# Designing a minibinder against a bacterial 3-hydroxyacyl-ACP dehydratase

A phenylalanine on an accessible β-strand edge distinguishes this site on a bacterial 3-hydroxyacyl-ACP dehydratase, an enzyme of fatty acid synthesis. The starting 68-residue minibinder paired its first strand with that edge and laid its first helix on a neighboring, largely nonpolar patch. All structures and outcomes here were computed, with no affinity measured.

Target sequence: MKFPVPAERLIPHRLPMRLIETLESCDGETGVVRVRSDFGNPFIEGDGTLAAPALLELLAQSYAAVQGYADCCAGEPMRRGYLVGARRVEFFHAAKAKDSLKVEVHAVGSFQGFVVVEGKVLRDGVLLAKGSFKLWIVPNESLRG

Starting binder: RLDFSRNKEVDVEFDPSGNPPFPYVILSADNLTPEEEVEFTLALIEIYARNRGGEVDRDALRAVLRRR

A model of the two together, with the target as the first chain:
Amino acid sequence: MKFPVPAERLIPHRLPMRLIETLESCDGETGVVRVRSDFGNPFIEGDGTLAAPALLELLAQSYAAVQGYADCCAGEPMRRGYLVGARRVEFFHAAKAKDSLKVEVHAVGSFQGFVVVEGKVLRDGVLLAKGSFKLWIVPNESLRG
Amino acid sequence: RLDFSRNKEVDVEFDPSGNPPFPYVILSADNLTPEEEVEFTLALIEIYARNRGGEVDRDALRAVLRRR
């Protein structure tokens, strides 16, 4: 599969809740994702700024794209992931409508369906937010009974 | 909206079951005013609801959060 990959092929989220655009590169544990904040994003406030917790959702969806790429390469269906916690999430600057953002994520470790991920949201090399977060990746529900 | 003149830091925990329509838990928040915490929590709950196909009444939810 050739980069860049549209996120709609990698994660189950759909507009308006699919907040990320493309997976630009990925090496199985690390991913780089492009985001274009626009006025269709439900978390753009009236003054044109993106609500800070949406930066956390950008991080979560970006790792979901990394997982989706790995699943696709293995011939597996997309899986759901739930954000179950976040630690030391720091906010430095606001994102605005029409900003072009880069999200960098990397898996730190995993245990029994939980994955710990570190990530950053950047605009033109300037750090907007960073943190560590935990996802629960739900197994495919194709089992009977 | 957060005031970025000082670093803001939060720790958050979510219900991994994803079933109840209850707010995310902010475990700690550095350099957030009480009102900033209310708005942060409001946006977190809206993200949760929209990921499940729902929406929130922001004014009603804000009133509830202010009484915490």

Every mutation was in the binder, and each design was built on and compared with the current lead, initially the starting sequence.

## The helix face and strand edge

Design 1 combined E46D and I47R. Both original helix residues touched target Phe43, and Ile47 also reached Pro53 and Glu57. The pair was computed to be strongly unfavorable, leaving no reliable pose. Although arginine might pair with Glu57, putting its charge against Phe43 and Pro53 may have been costly.

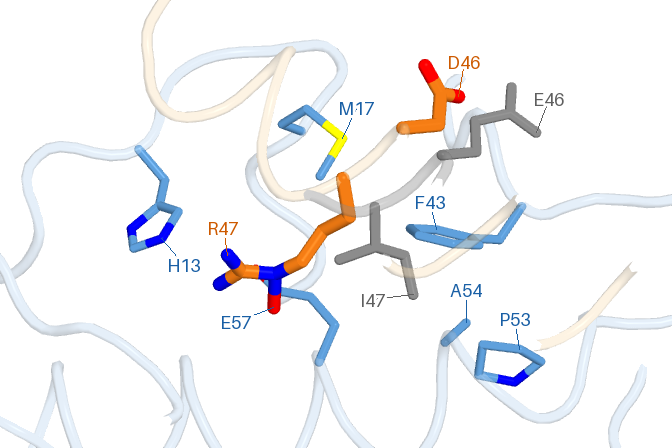
I47R and E46D near target Phe43, Pro53 and Glu57, with old side chains gray, new ones orange and target residues blue. Each close-up shows one of several predicted models, with close polar atoms joined by dashes; only those that persist from model to model count as bonds in the text.

In design 2, D11Y replaced a strand residue that lay against target Arg87 and hydrogen-bonded to the Arg88 backbone, while E46F altered a contact with Phe43. The computed effect was unfavorable, and the binder could not be placed with confidence. Losing an acid beside the target's arginines was one possible cause.

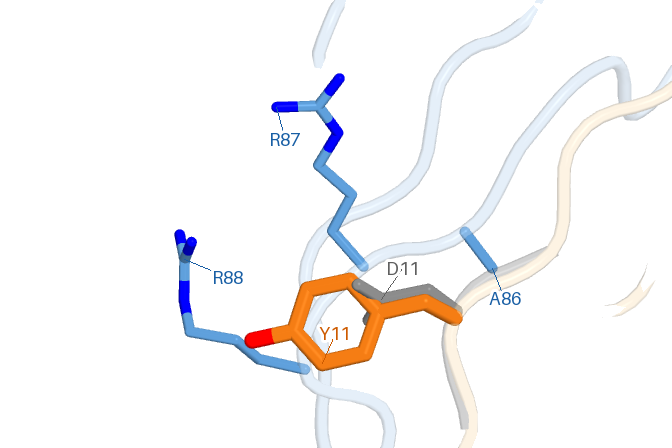
D11Y beside target Ala86, Arg87 and Arg88.

Design 3 introduced L2Y, E9W and F40Y. Leu2 and Phe40 both touched target Ala52 and Phe91, while Glu9 lay against Arg88 and close to the like-charged Glu90. This set was computed to be highly unfavorable, with no dependable pose. Added bulk and hydroxyl groups may have suited the nonpolar surroundings of Phe91 poorly.

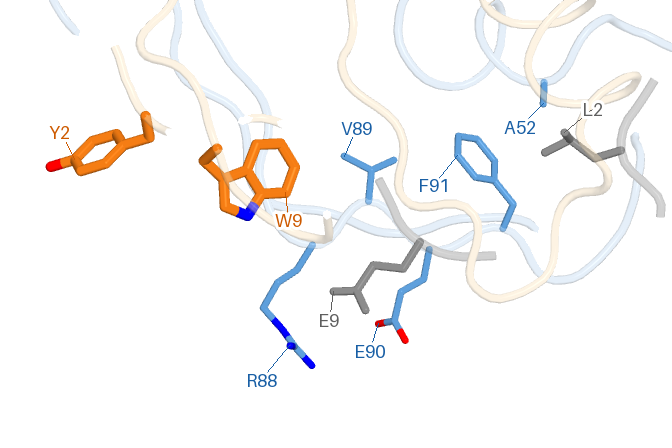
E9W and L2Y, overlaid on the earlier pose, near target Ala52, Arg88, Glu90 and Phe91.

Design 4 paired R1N, at a salt bridge to target Asp47, with L44F, at a contact with Pro53. It came out unfavorable in the computation, its placement uncertain. Either the lost charge or crowding at the proline could have contributed.

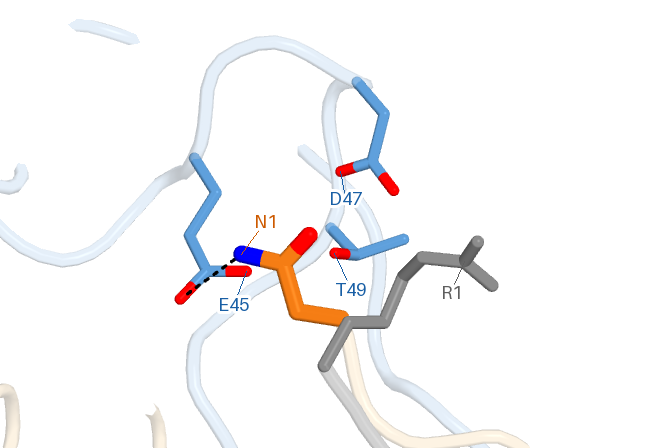
R1N near target Glu45, Asp47 and Thr49.

R1K, D11W and N51W made up design 5. The first two revisited the contacts with target Asp47 and Arg87–Arg88; Asn51 touched Met17 and hydrogen-bonded to Glu57. Together they were computed to be unfavorable, and no clear pose emerged. Tryptophans probably substituted poorly for small polar hydrogen-bonding groups.

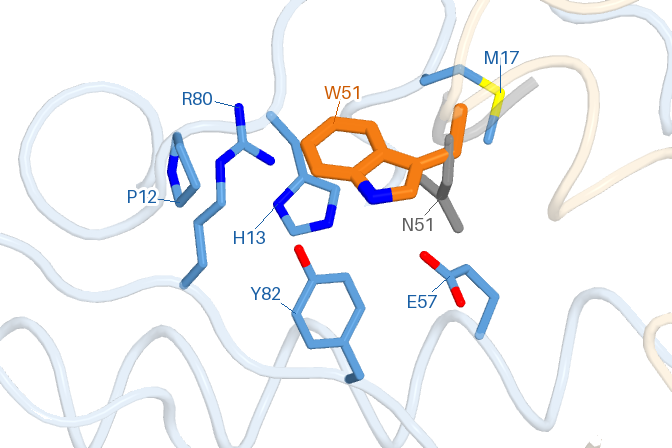
N51W among target His13, Met17, Glu57 and Tyr82.

Design 6 carried L27Q, N51R and R58L. Leu27 only grazed target Arg87, as Arg58 did Pro42, while Asn51 held its bond to Glu57. The result was computed to be unfavorable, without a trustworthy pose. Arginine may have been too long at position 51, though the other mutations could have disturbed the binder's fold.

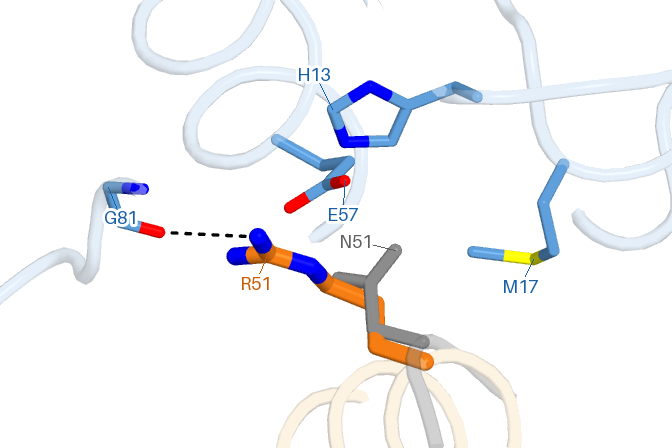
N51R near target His13, Met17 and Glu57.

## The N-terminal loop and first strand

Design 7 brought together F4Y, N7T and V12A. Phe4 covered target Phe91 through Ala94, Asn7 touched Phe92, and Val12 bonded through its backbone to Ala86 and Arg87. Computed to be favorable, this became the current lead. Tyr4 and Ala12 kept those contacts, and Thr7 added Glu90. Elsewhere, binder Val10 reached target Phe91, Phe40 reached Leu56 and Arg52 reached Tyr82, while binder Glu9 no longer sat close to the charge of Glu90. The gain may have reflected better overall seating.

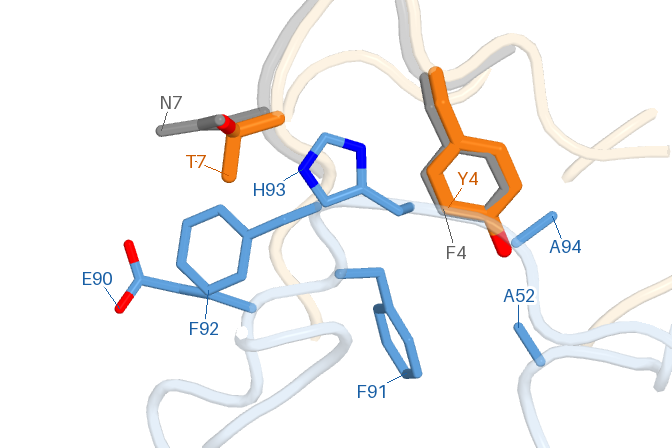
F4Y and N7T along target Glu90 through Ala94.

Design 8 tested L2F, where leucine touched target Ala52, and D11M, where aspartate met Arg87 and the Arg88 backbone. The computed outcome was sharply unfavorable, with the pose unresolved. A ring may have crowded Ala52, and methionine could not reproduce aspartate's polar interactions.

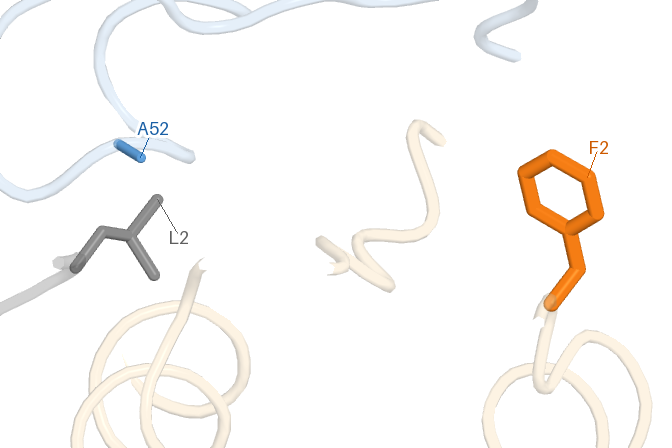
L2F beside target Ala52, overlaid on the earlier pose.

Design 9 combined F14I, Y24Q and E37K. Phe14 touched target Val84 and paired with its backbone, Tyr24 hydrogen-bonded to the Leu83 backbone, and Glu37 had no lasting contact. The trio was computed to be very unfavorable and gave no credible placement. Removing both aromatic rings may have weakened this end of the binder's sheet.

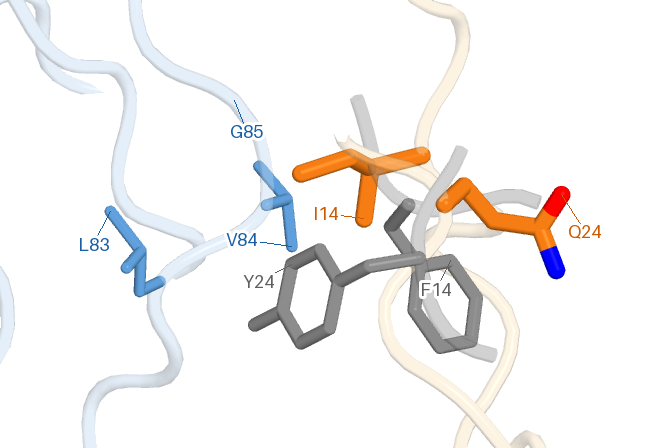
F14I and Y24Q, overlaid on the earlier pose, near target Leu83, Val84 and Gly85.

## The helix and its flanking contacts

In design 10, L44K changed a contact with target Pro53, and R50M replaced an arginine lying across Met17, Pro42 and Phe43. These were computed to be markedly unfavorable, leaving the pose in doubt. Lysine's charge was a plausible liability against the nonpolar proline.

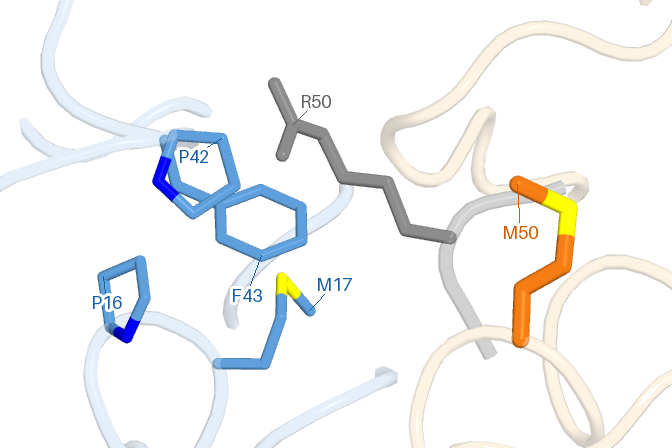
R50M near target Pro16, Met17, Pro42 and Phe43.

Design 11 made T7M, E13Q and R52N. Thr7 touched target Glu90 and Phe92, Glu13 formed salt bridges with Arg87 and Lys134, and Arg52 rested on Tyr82. The computation judged them strongly unfavorable and yielded no firm pose. Neutralizing Glu13 and shortening residue 52 may each have removed support.

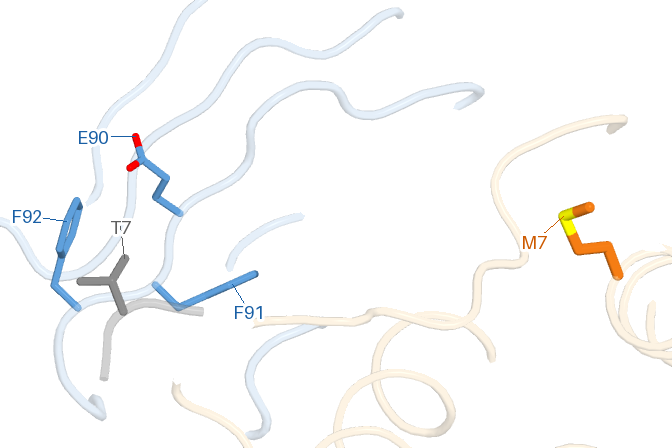
T7M beside target Glu90, Phe91 and Phe92, overlaid on the earlier pose.

Design 12 joined F14I, at the target Val84 contact, with A43V, where alanine touched Pro53. The pair was computed to be favorable and was carried forward. Ile14 kept the backbone pairing and touched both Leu83 and Val84, while Val43 extended to target Phe43 and Ala51, probably filling spare nonpolar space. Binder Tyr24 lost its bond to Leu83. F14I was evidently tolerated here, pointing to its companions or their combination as the difficulty in design 9.

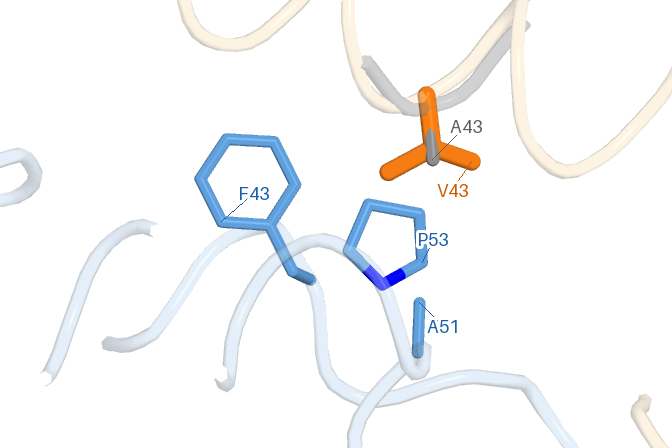
A43V among target Phe43, Ala51 and Pro53.

Design 13 comprised Y4G, E13Q and R52T. Tyr4 covered target Phe91 through Ala94, Glu13 now merely brushed Val84, and Arg52 touched Tyr82. A large unfavorable effect was computed, with no reliable placement. Removing the broadly contacting ring, and loosening its loop with glycine, seemed the likeliest cause.

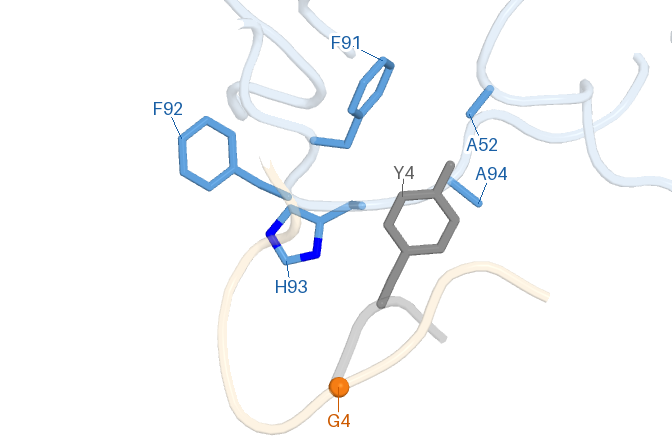
Y4G near target Ala52 and Phe91 through Ala94.

For design 14, the mutations were E9K, Y48H and R50M. Glu9 lay against target Arg88, Tyr48 against Tyr82, and Arg50 across Met17, Pro42 and Phe43. They were computed to be highly unfavorable. The binder shifted, and none of the new side chains held a persistent contact. Repulsion between Lys9 and the target's arginines may have contributed.

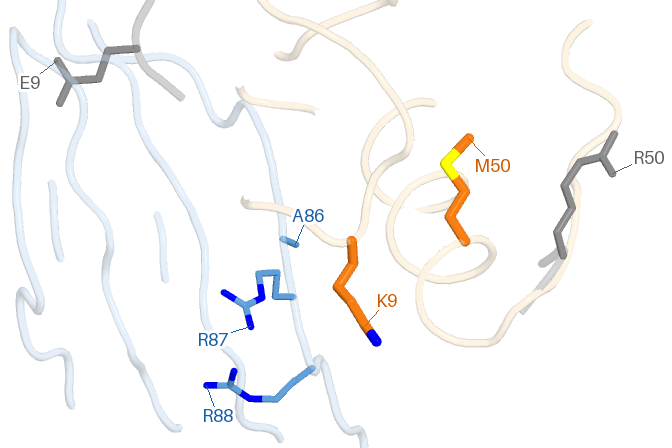
R50M and E9K with target Ala86, Arg87 and Arg88, the old binder overlaid on the new pose.

Design 15 coupled E9K, beside target Arg88, with N51D, where asparagine bonded to Glu57 and, through a backbone hydrogen bond, to Arg80. This was computed to be strongly unfavorable, and no convincing pose remained. Both mutations would bring like charges together: lysine near Arg88 and aspartate near Glu57.

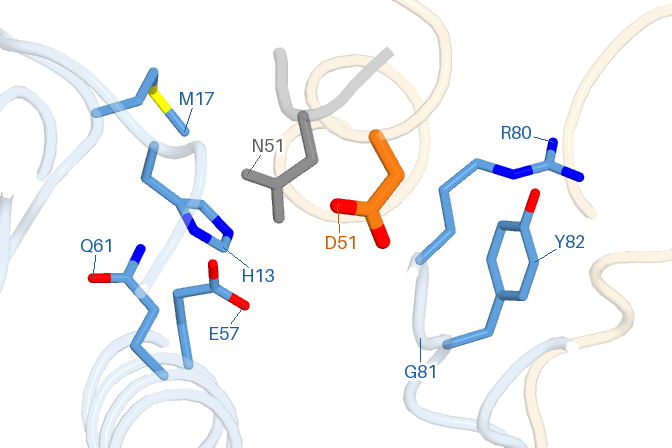
N51D near target His13, Glu57, Arg80 and Tyr82.

## Around target Tyr82 and the periphery

Design 16 introduced R1G, P16L and Y48A. Arg1 now made a backbone hydrogen bond to target Glu45, Pro16 touched Val84, and Tyr48 touched Tyr82. The set was computed to be favorable and became the current lead. Gly1 kept the bond, which needed no side chain. Leu16 touched both Val84 and Tyr82, perhaps compensating for Ala48, which made no stable contact. Binder Lys8 stopped resting against target Phe91.

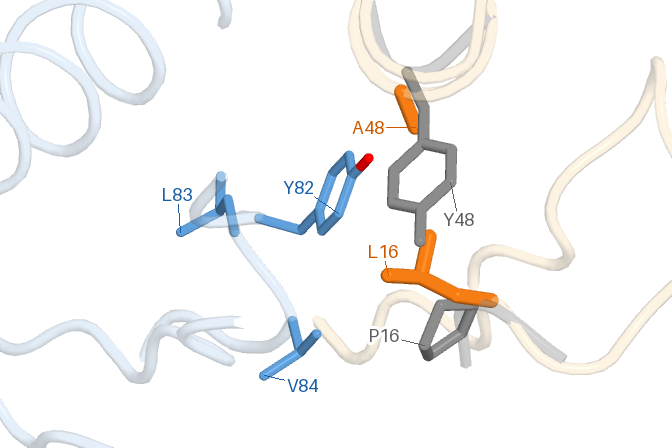
P16L and Y48A near target Tyr82, Leu83 and Val84.

Design 17 carried F22Y, R52L and V64D; of the original residues, only Arg52 consistently met the target, at Tyr82. The computed change was favorable, and all three were kept. Leu52 maintained that contact, while Tyr22 and Asp64 stayed off the interface. Binder Ile47 gained target Met17, and Asn51 gained a hydrogen bond to His13. Leucine may have suited the tyrosine ring better, though its effect was not isolated.

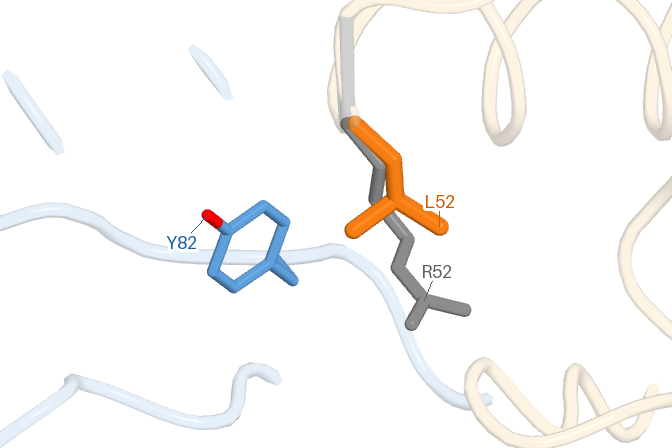
R52L beside target Tyr82.

Design 18 tried L2T, I14Y and F40M. Leu2 touched target Ala52, Ile14 touched Leu83 and Val84, and Phe40 spanned Ala52, Pro53, Leu56 and Phe91. The combination was computed to be very unfavorable. Thr2 only skimmed Phe92 and His93, and Met40 lost Ala52 and Leu56. Binder Val43 and Ile47 also lost target Phe43 and Met17, respectively. This thinner nonpolar packing apparently outweighed Tyr14's added contact with Gly85 and a restored salt bridge from binder Glu13 to Arg87.

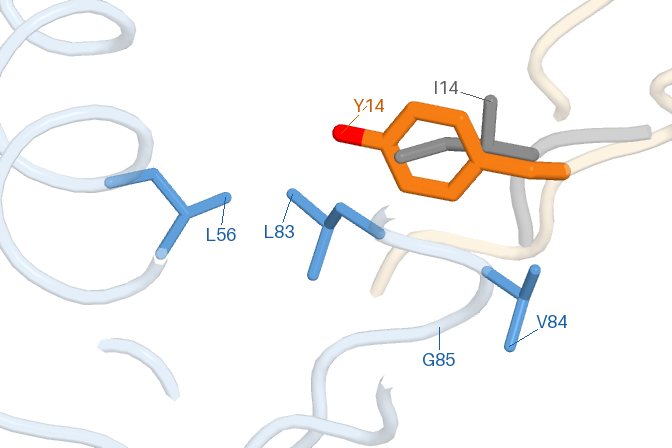
I14Y near target Leu56, Leu83, Val84 and Gly85.

Design 19 made S28K, E39D and R62K, all at positions without sustained target contact. It was computed to be unfavorable. The new side chains also stayed clear of the target, and binder Glu9 again approached the like-charged target Glu90. The contacts did not otherwise explain the decline.

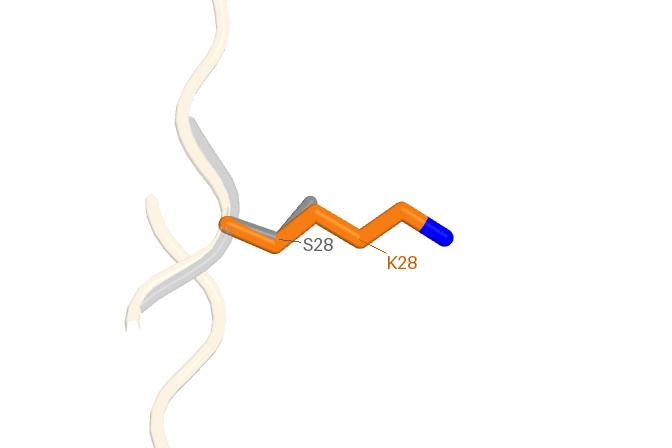
S28K, with no target residue close enough to be drawn.

## What the target wants

Design 17 was the best overall, with a confidently modelled interface and a far more favorable computed result than the start. It accumulated the mutations of designs 7, 12, 16 and 17.

Final binder: GLDYSRTKEVDAEIDLSGNPPYPYVILSADNLTPEEEVEFTLVLIEIAARNLGGEVDRDALRADLRRR

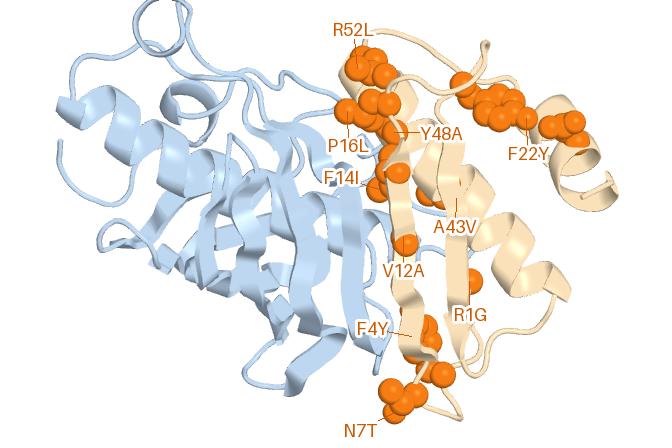
The final complex, with the target pale blue, the binder pale orange and side chains that differ from the start as orange spheres.

The predictions favored a binder strand, Lys8 through Ile14, paired by its backbone with the target's Val84–Phe91 edge. Around target Phe91 and Ala52, they favored an aromatic ring at binder position 4, leucine at 2 and phenylalanine at 40. Binder Val43, Leu44 and Ile47 supplied aliphatic cover for the target's Phe43–Pro53 patch, bordered by binder Arg50. Binder Leu16 and Leu52 suited target Tyr82.

For polar contacts, the predictions favored acids at binder positions 9 and 11, beside target Arg87 and Arg88, and a small neutral asparagine at 51, bonding to target His13 and Glu57. They disfavored designs with lysine at 9, positive charges at 44 or 47, charge or bulk at 51, glycine at 4, or replacements for Leu2, Asp11, Phe40 or Arg50. Because mutations always came in groups, these preferences remain inferences about individual positions.